Student: At the centre of this site is a phenylalanine on one of the target's helices, its ring surrounded by binder side chains. The target is a Bacillales transposase, possibly just one domain of it, and the binder is a nanobody.

Target sequence: ISDAHSGLIKSIKSQFIDSSWQRCTFHFLKNIVEKFPKKNSKEARMLLKSIFQAPTYRHAVQLKDEFIAQYESNPKYVEAIKILDEGFEDASQFYRFPA

Starting nanobody: QVQLQESGGGLVQAGGSLRLSCAASGRTSSIFIVAWFRQTPGKEREFVAAIEREYGFTLYADSVKGRLTISRGNAKNTVSLQMNVLKPDDTAVYYCAAAVKEGGGYYDYWGQGTQVTVSS

In silico complex, binder last:
């Protein structure tokens, strides 16, 4: 029962991830940018866009860490950084399963 | 309902360029993502590139990064795929697909496809 239940859950998650990973990644990015200040956030938006355009997972992690370091002392970005930091691993799954 | 129509395919020499276009009609305000996929006979469809409608976020398959660019088109409700430095391996049918905001987790609508053939 436990093995069969666990296998069913894993199969459902695999199908969802494989079929909609772009949707998950775009929702993640949208949720972050919606927490940016309404004004004077153009540089932050450009840096955020670059994270998932990185050629490898390692580079994406580096860019994510650089974004957090750049904005962590600015109280207007606290919520955005929280979402980015907590959700990055799930949103970057496509680096572990290339097309 | 959403309808998608691809255009811009054709025959091109290796190293050349093509620009594909995807025109959307119908209930286009519901579209969240427009993406390009490609398929060669006997293989599964392969993700190429996607663009998110509201903020313009983009994603690319590793195999096309730096050579192919997805962007909003000049005409309303269009998306373009600029394809540069084309290789014979890029030969495929290219499909436009759209995911809607309230969709079931897949791309909900698909075009008929446009053939791209890259010769020696």
């Amino acid at each position: 029962i436990s093995d069969a239940h666990s296998g069913l859950i894993k199969s459902i998650k695999s199908q969802f991830i494989d079929s909609s990973w772009q949707r998950c990644t775009f929702h993640f990015l949208k949720n972050i940018v919606e927490k940016f200040p309404k004004k004077n956030s153009k540089e932050a938006r450009m840096l955020l866009k670059s994270i998932f355009q990185a050629p490898t997972y390692r580079h994406a992690v580096q860019l994510k860490d650089e974004f957090i370091a750049q904005y962590e002392s600015n109280p207007k970005y606290v919520e955005a950084i929280k979402i980015l930091d907590e959700g990055f691993e799930d949103a970057s799954q496509f680096y572990r399963f290339p097309a | 309902q959403v309808q998608l129509q691809e255009s811009g395919g054709g025959l091109v020499q290796a190293g050349g360029s093509l620009r594909l276009s995807c025109a959307a009609s119908g209930r286009t305000s519901s579209i969240f993502i427009v993406a390009w996929f490609r398929q060669t006979p006997g293989k599964e469809r392969e993700f190429v590139a996607a663009i998110e409608r509201e903020y313009g976020f983009t994603l690319y398959a590793d195999s096309v990064k730096g050579r192919l660019t997805i962007s909003r088109g000049n005409a309303k409700n269009t998306v373009s795929l600029q394809m540069n430095v084309l290789k014979p391996d890029d030969t495929a049918v290219y499909y436009c697909a759209a995911a809607v905001k309230e969709g079931g987790g897949y791309y909900d609508y698909w075009g008929q496809g446009t053939q791209v053939t890259v010769s020696s």

Tutor: That is the target's Phe26, numbering each chain sequentially rather than by an antibody scheme. The binder's Phe32, Ile33, Ala50, Glu52, Phe57 and Leu59 all lie against it. The structures here are computed, not measured, so every effect on binding is a prediction. Each round's substitution is made in the baseline, meaning the best design so far.

Student: The first round is D108F. The binder's Asp108, in CDR3, forms a salt bridge with the target's Arg23. Is the variant a predicted upgrade or downgrade?

Tutor: A large downgrade, with no reliable binding pose. Phenylalanine removes a negative charge beside the arginine and adds a bulky ring, and either could be responsible.

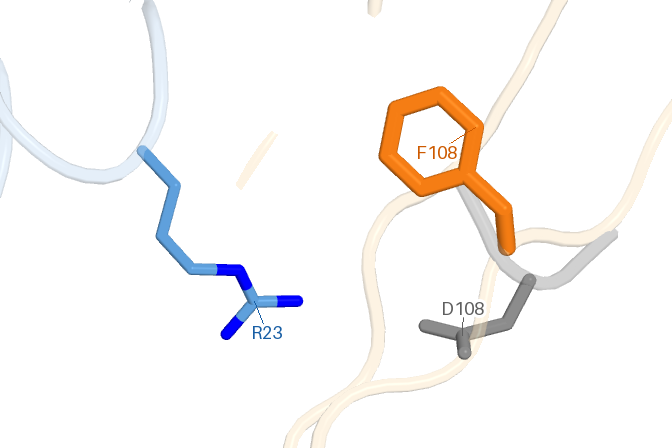
D108F overlaid on the baseline pose near Arg23, with the old side chain gray, the new one orange and target residues blue. Here and below, any dashes link polar atoms that lie close in one sampled model; some don't hold up in repeat predictions, and the text doesn't count them.

Student: In CDR2, Gly56 only grazes the target's Lys49. Is predicted binding lower or higher after G56L?

Tutor: Lower, and the model cannot place the binder with confidence. So little contact is at stake that I suspect the loop needs glycine's flexibility or small size.

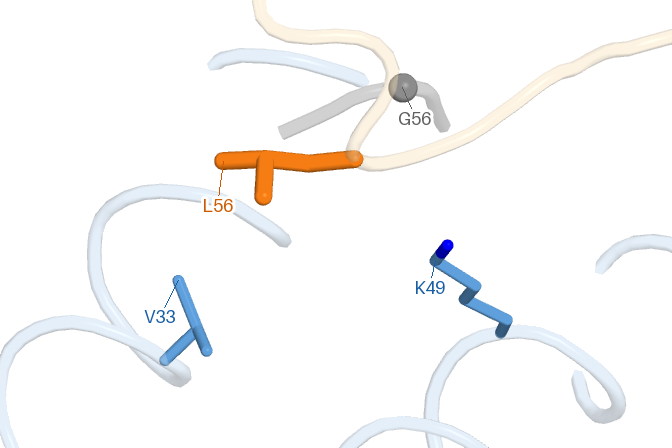
G56L overlaid on the baseline pose, near the target's Val33 and Lys49.

Student: Its neighbour Phe57 rests against the target's Phe26, Leu29, Val33, Leu48 and Lys49. Is the modelled effect of F57I on affinity positive, negative or null?

Tutor: Strongly negative, leaving no dependable pose. Isoleucine is hydrophobic too, but it is shorter and branches near the backbone, so it probably cannot fill the space a flat ring does.

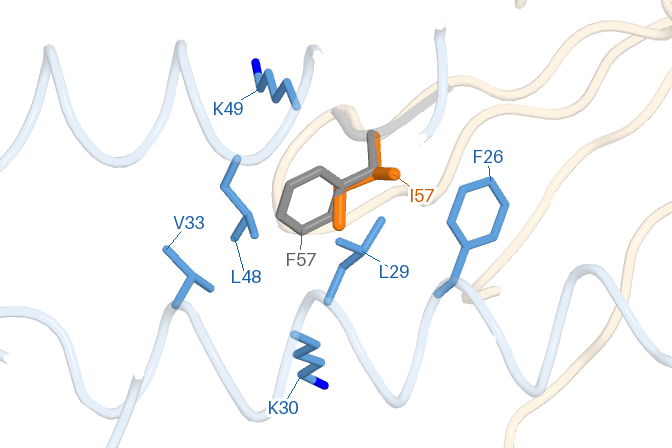
F57I overlaid on the baseline pose, among the target's Phe26, Leu29, Val33, Leu48 and Lys49.

Student: Tyr107 in CDR3 lies against the target's Gln22 and hydrogen-bonds to it. Should I expect Y107K to boost binding?

Tutor: No, expect a decline, with the pose uncertain. Lysine can donate hydrogen bonds, but its flexible chain is probably a poor replacement for the ring's broad surface.

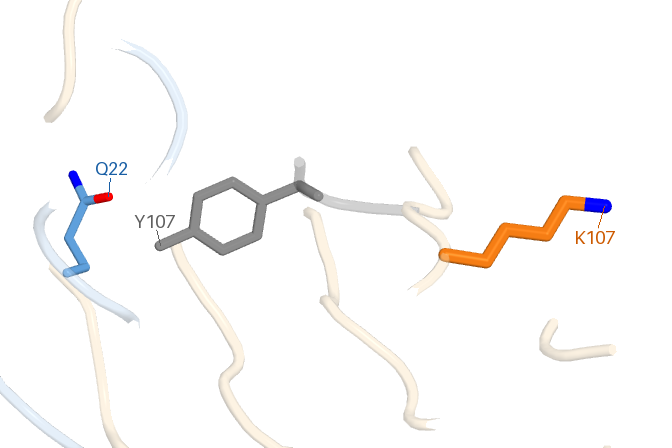
Y107K overlaid on the baseline pose, beside the target's Gln22.

Student: Ile51 in CDR2 has only a glancing contact with the target's Phe26. Does I51P model as an upgrade or a downgrade?

Tutor: A severe downgrade, and no convincing complex emerges. Proline restricts the backbone and lacks an amide hydrogen, so it may distort the strand carrying Ala50 and Glu52, which both meet Phe26.

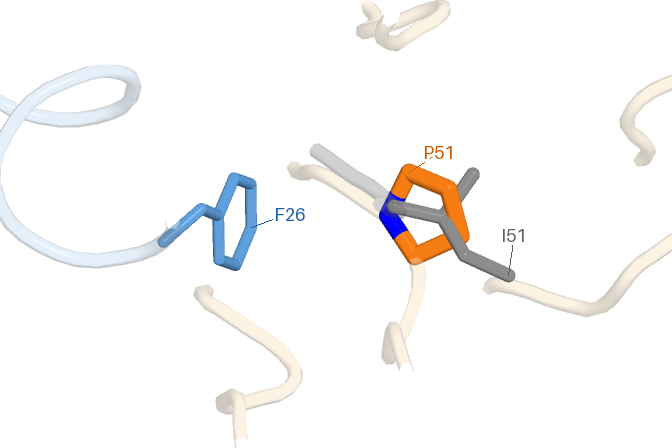
I51P overlaid on the baseline pose, near the target's Phe26.

Student: Ala99 in CDR3 just brushes the target's Arg23. Is computed binding lower or higher after A99Y?

Tutor: Neither; essentially the same. The binder adopts a different pose, however, with Tyr99 against the target's Glu43 and hydrogen-bonded to its Tyr71. This says little about how tyrosine fits the original site, and the starting design remains the baseline.

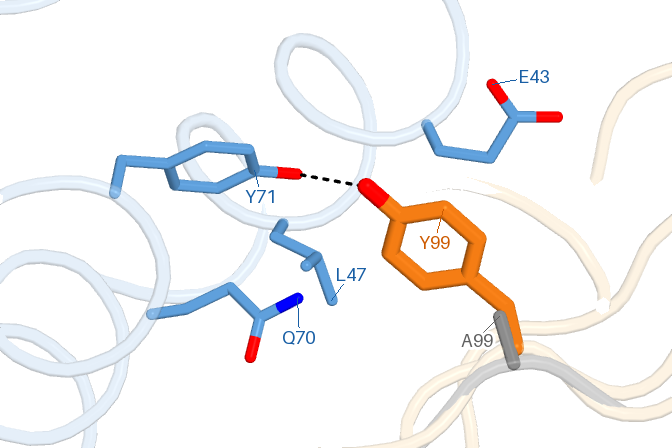
A99Y with the earlier binder laid onto the new pose, near the target's Glu43, Leu47, Gln70 and Tyr71.

Student: Gly104, also in CDR3, has no lasting contact with the target. Is the predicted effect of G104S positive, negative or null?

Tutor: Strongly positive, and this becomes the baseline. Ser104 has no lasting contact either. Elsewhere, the binder's Glu52 gains packing and a salt bridge with the target's Lys30, and its Tyr55 meets the target's Glu34, while the bridge from Asp108 to Arg23 disappears. That bridge is evidently dispensable in this variant. Serine may steady the loop by limiting its conformations, but the contacts do not establish the cause.

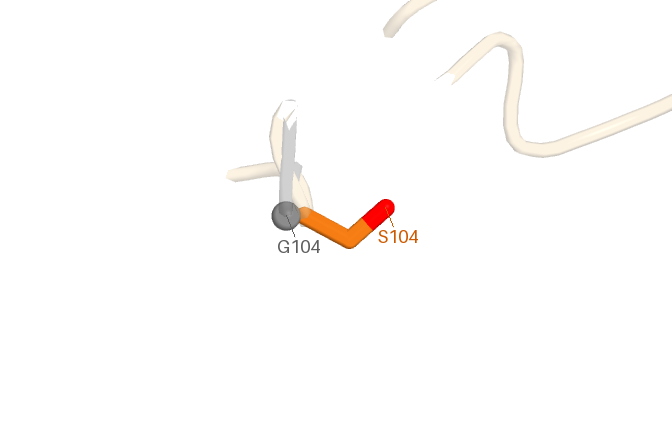
G104S with the earlier binder laid onto the new pose, and no target residue close enough to draw.

Student: With Ser104 in place, Leu59 in CDR2 sits among the target's Trp21, Gln22, Thr25, Phe26 and Phe52. Should I expect L59M to boost binding?

Tutor: No, expect about the same, so leucine stays. Methionine keeps Gln22, Thr25 and Phe26 and reaches Phe94, but loses Trp21 and Phe52. The binder's framework Phe47 also loses Trp21. A hydrophobic chain of similar size seems to fill this space comparably.

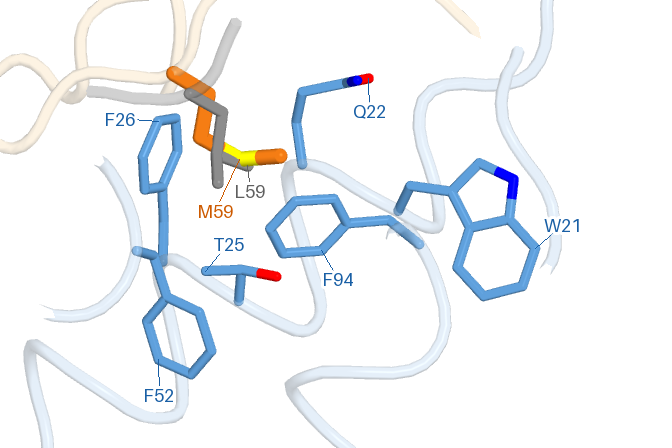
L59M among the target's Trp21, Gln22, Thr25, Phe26, Phe52 and Phe94.

Student: F57I comes up again on this baseline, where Phe57 touches the target's Lys30 as well as its earlier partners. Is it a predicted upgrade or downgrade here?

Tutor: A large downgrade again, without a trustworthy pose. Whatever Ser104 contributes does not appear to compensate for losing the ring.

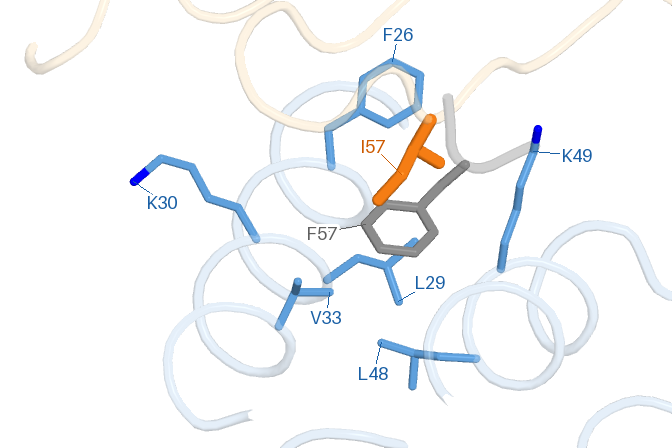
F57I among the target's Phe26, Leu29, Lys30, Val33, Leu48 and Lys49.

Student: Tyr107 now lies along the target's Ile17, Asp18 and Ser19, with a backbone-to-backbone hydrogen bond to Ile17 and a hydrogen bond to Gln22. Is modelled binding lower or higher after Y107N?

Tutor: Much lower, and the binder's placement is unclear. Asparagine is polar but probably too short to cover that stretch and reach Gln22.

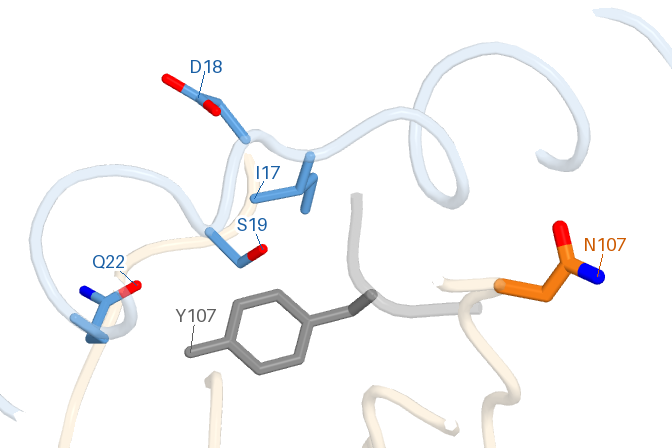
Y107N overlaid on the baseline pose, beside the target's Ile17, Asp18, Ser19 and Gln22.

Student: Y107K replaces that same tyrosine, which now has the target's Asp18 beside it. Is the computed effect positive, negative or null?

Tutor: Strongly negative, with no settled pose. Lysine could in principle pair with aspartate, but that possibility apparently does not make up for the ring.

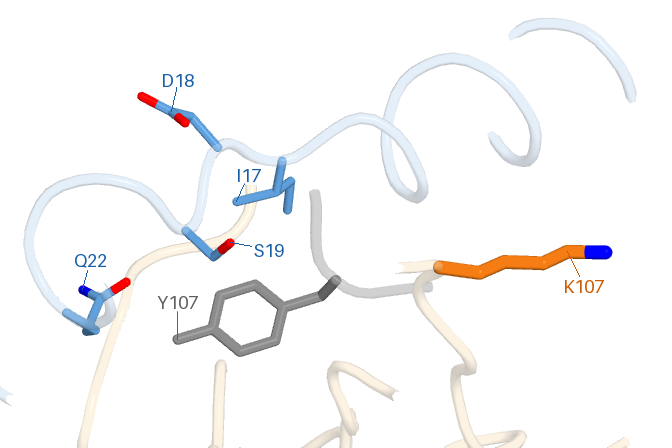
Y107K overlaid on the baseline pose, near the target's Ile17, Asp18, Ser19 and Gln22.

Student: Y107S keeps a hydroxyl at that position, where tyrosine bonds to Gln22. Should I expect a boost?

Tutor: No, expect a steep decline and an unreliable pose. Serine holds its hydroxyl close to the backbone, so it likely loses both reach and packing.

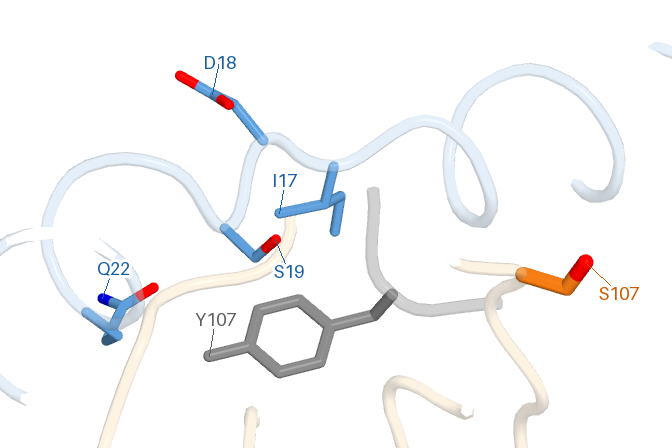
Y107S overlaid on the baseline pose, alongside the target's Ile17, Asp18, Ser19 and Gln22.

Student: Y107Q offers those same target residues a longer, neutral polar chain. Is that a predicted upgrade or downgrade?

Tutor: A large downgrade, again with no credible pose. Short, long, neutral and positively charged replacements all fall short, which suggests that the aromatic ring matters. Even the backbone bond may depend on the side chain holding the loop in place.

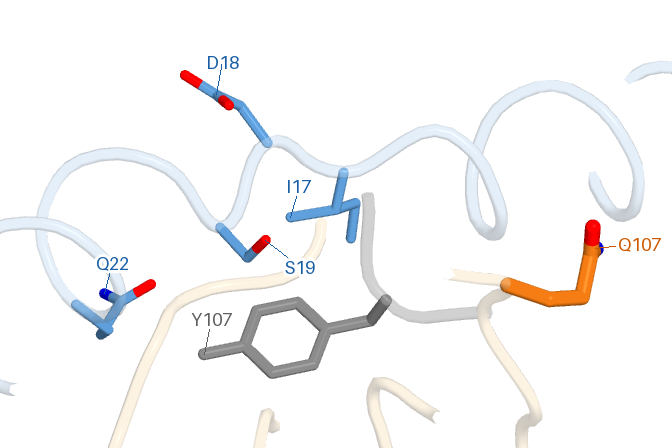
Y107Q overlaid on the baseline pose, next to the target's Ile17, Asp18, Ser19 and Gln22.

Student: F57T replaces the ring lying between the target's Phe26, Leu29, Val33 and Leu48. Is predicted binding lower or higher?

Tutor: Far lower, and the model finds no firm placement. Threonine is smaller than isoleucine and partly polar, so it probably leaves this hydrophobic patch poorly covered.

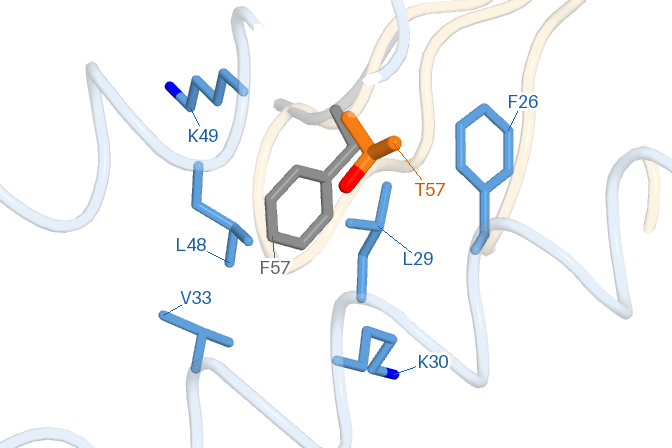
F57T overlaid on the baseline pose, among the target's Phe26, Leu29, Lys30, Val33, Leu48 and Lys49.

Student: L59T changes the leucine that contacts the target's Trp21, Gln22, Thr25, Phe26 and Phe52. Is the modelled effect positive, negative or null?

Tutor: Strongly negative. Thr59 retains only Phe26. In the binder's framework, Phe37 and Arg45 lose the target's Ile17, and Phe47 loses Trp21. Unlike methionine, threonine seems too short and polar to fill the space, and the neighbouring interface may loosen as a result.

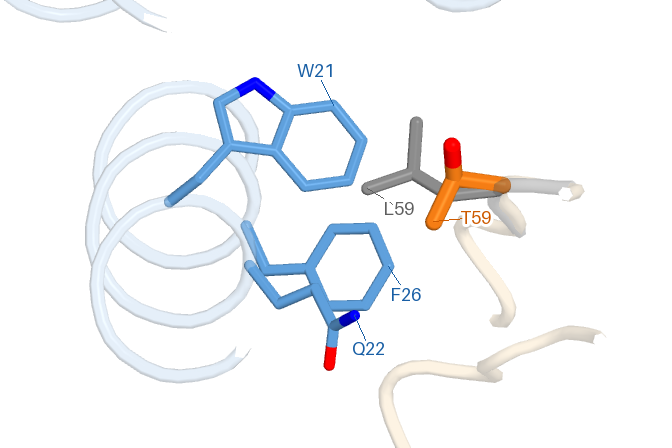
L59T with the earlier binder laid onto the new pose, near the target's Trp21, Gln22 and Phe26.

Student: F57Y adds a hydroxyl to the ring in the patch around the target's Leu29, Val33 and Leu48. Should I expect it to boost binding?

Tutor: No, expect a sharp decline, with the pose in doubt. Being aromatic is not enough here. The hydroxyl may crowd the patch or be buried without a hydrogen-bond partner.

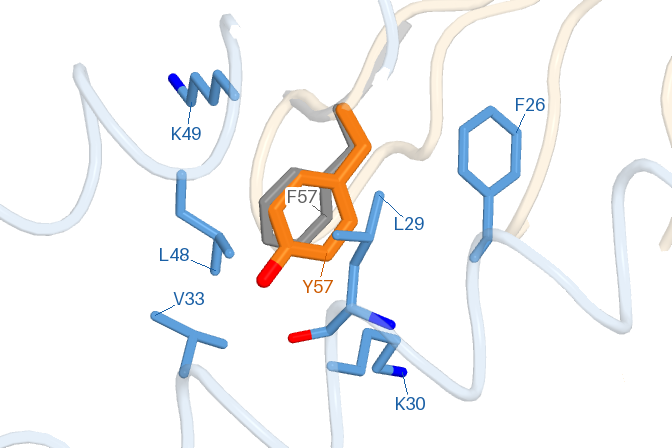
F57Y overlaid on the baseline pose, among the target's Phe26, Leu29, Lys30, Val33, Leu48 and Lys49.

Student: Tyr106 in CDR3 lies against the target's Phe16, Ile17 and Asp18. Does Y106W model as an upgrade or a downgrade?

Tutor: A large downgrade, yielding no well-defined complex. The wider double ring may not fit, or the hydroxyl may matter; one substitution cannot separate these explanations.

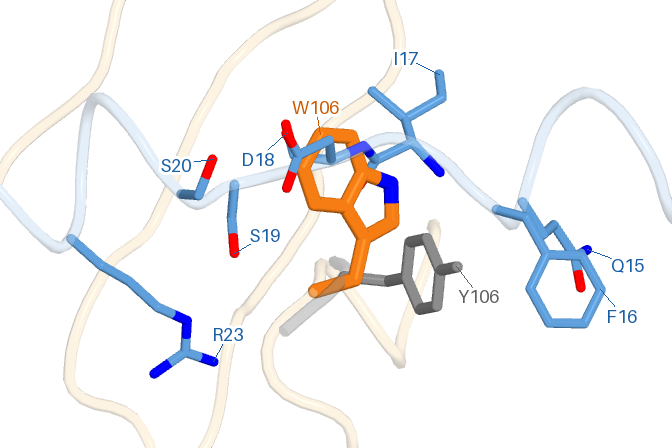
Y106W overlaid on the baseline pose, near target residues including Phe16, Ile17, Asp18 and Arg23.

Student: In this baseline, Ala99 lightly touches the target's Ser19 and Arg23. Is computed binding lower or higher after A99D?

Tutor: Higher, so the baseline now carries both G104S and A99D. Asp99 packs against Arg23 and forms a salt bridge with it, and the binder's Gly105 gains a backbone-to-backbone hydrogen bond with the target's Ser20. Phe37 and Arg45 lose Ile17, and Glu52 no longer packs against Lys30. The likely benefit is a negative partner for Arg23, which had lost its bridge to Asp108.

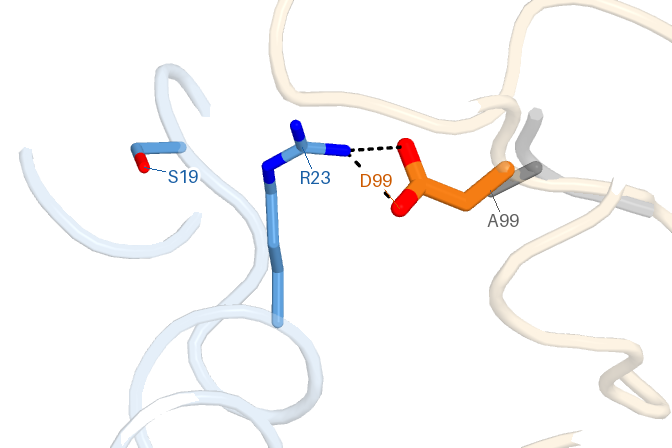
A99D beside the target's Ser19 and Arg23.

Student: Leu59 now contacts the target's Trp21, Gln22, Thr25, Phe26 and Phe94. Is the predicted effect of L59D positive, negative or null?

Tutor: Strongly negative. Asp59 keeps only Phe26. The binder's Phe47 loses Trp21, Phe57 loses Leu48, and Tyr55 loses its backbone hydrogen bond to Lys49, although Tyr106 gains Phe16. As with threonine, a short polar side chain probably underfills the space, and burying a charge among aromatic rings would add to the cost.

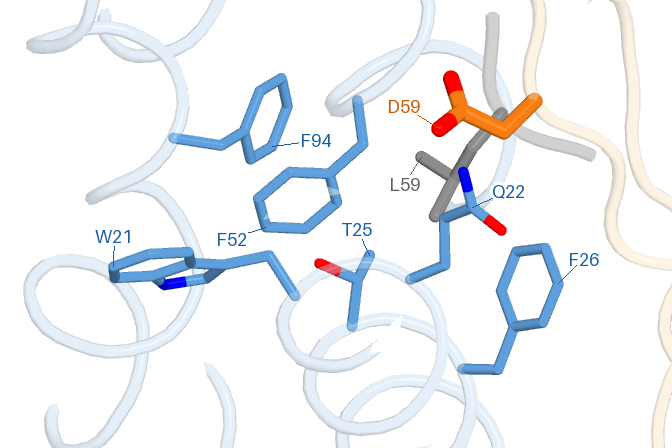
L59D among the target's Trp21, Gln22, Thr25, Phe26, Phe52 and Phe94.

Student: Which design comes out best overall?

Tutor: The one with G104S and A99D. It is predicted to bind far better than the start, and its interface is modelled with confidence.

Final nanobody: QVQLQESGGGLVQAGGSLRLSCAASGRTSSIFIVAWFRQTPGKEREFVAAIEREYGFTLYADSVKGRLTISRGNAKNTVSLQMNVLKPDDTAVYYCAADVKEGSGYYDYWGQGTQVTVSS

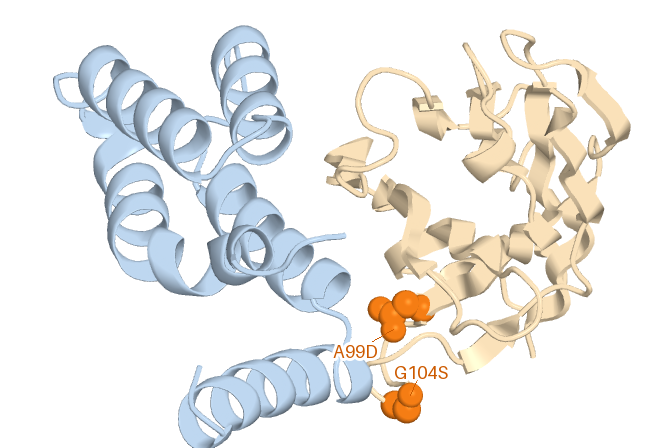
The final complex, with the target pale blue, the binder pale orange and the side chains at substituted positions 99 and 104 as orange spheres.

Student: What does this target want from a binder?

Tutor: The predictions favor a closely fitted hydrophobic centre around the target's Phe26. Binder position 57 needs phenylalanine over isoleucine, threonine or even tyrosine. Position 59 needs a sizeable nonpolar chain, leucine or methionine, beside the target's Thr25 and Phe94.

In CDR3, they favor tyrosines at 106 and 107, which end up against the target's Ser19 and Ser20 and its Gln22, respectively. They also favor aspartate at 99 facing Arg23, and serine at 104, apparently for an indirect effect on the loop. The binder's Glu54 pairs with the target's Lys30 and its Thr58 hydrogen-bonds to Gln53, though neither is varied here, and Glu54 also sits near the like-charged Glu34.

They argue against short polar residues at 59, giving up the ring at 107, tryptophan at 106 and phenylalanine at 108. Proline at 51 and leucine at 56 are also best avoided, since even residues that hardly meet the target may shape the loop that does.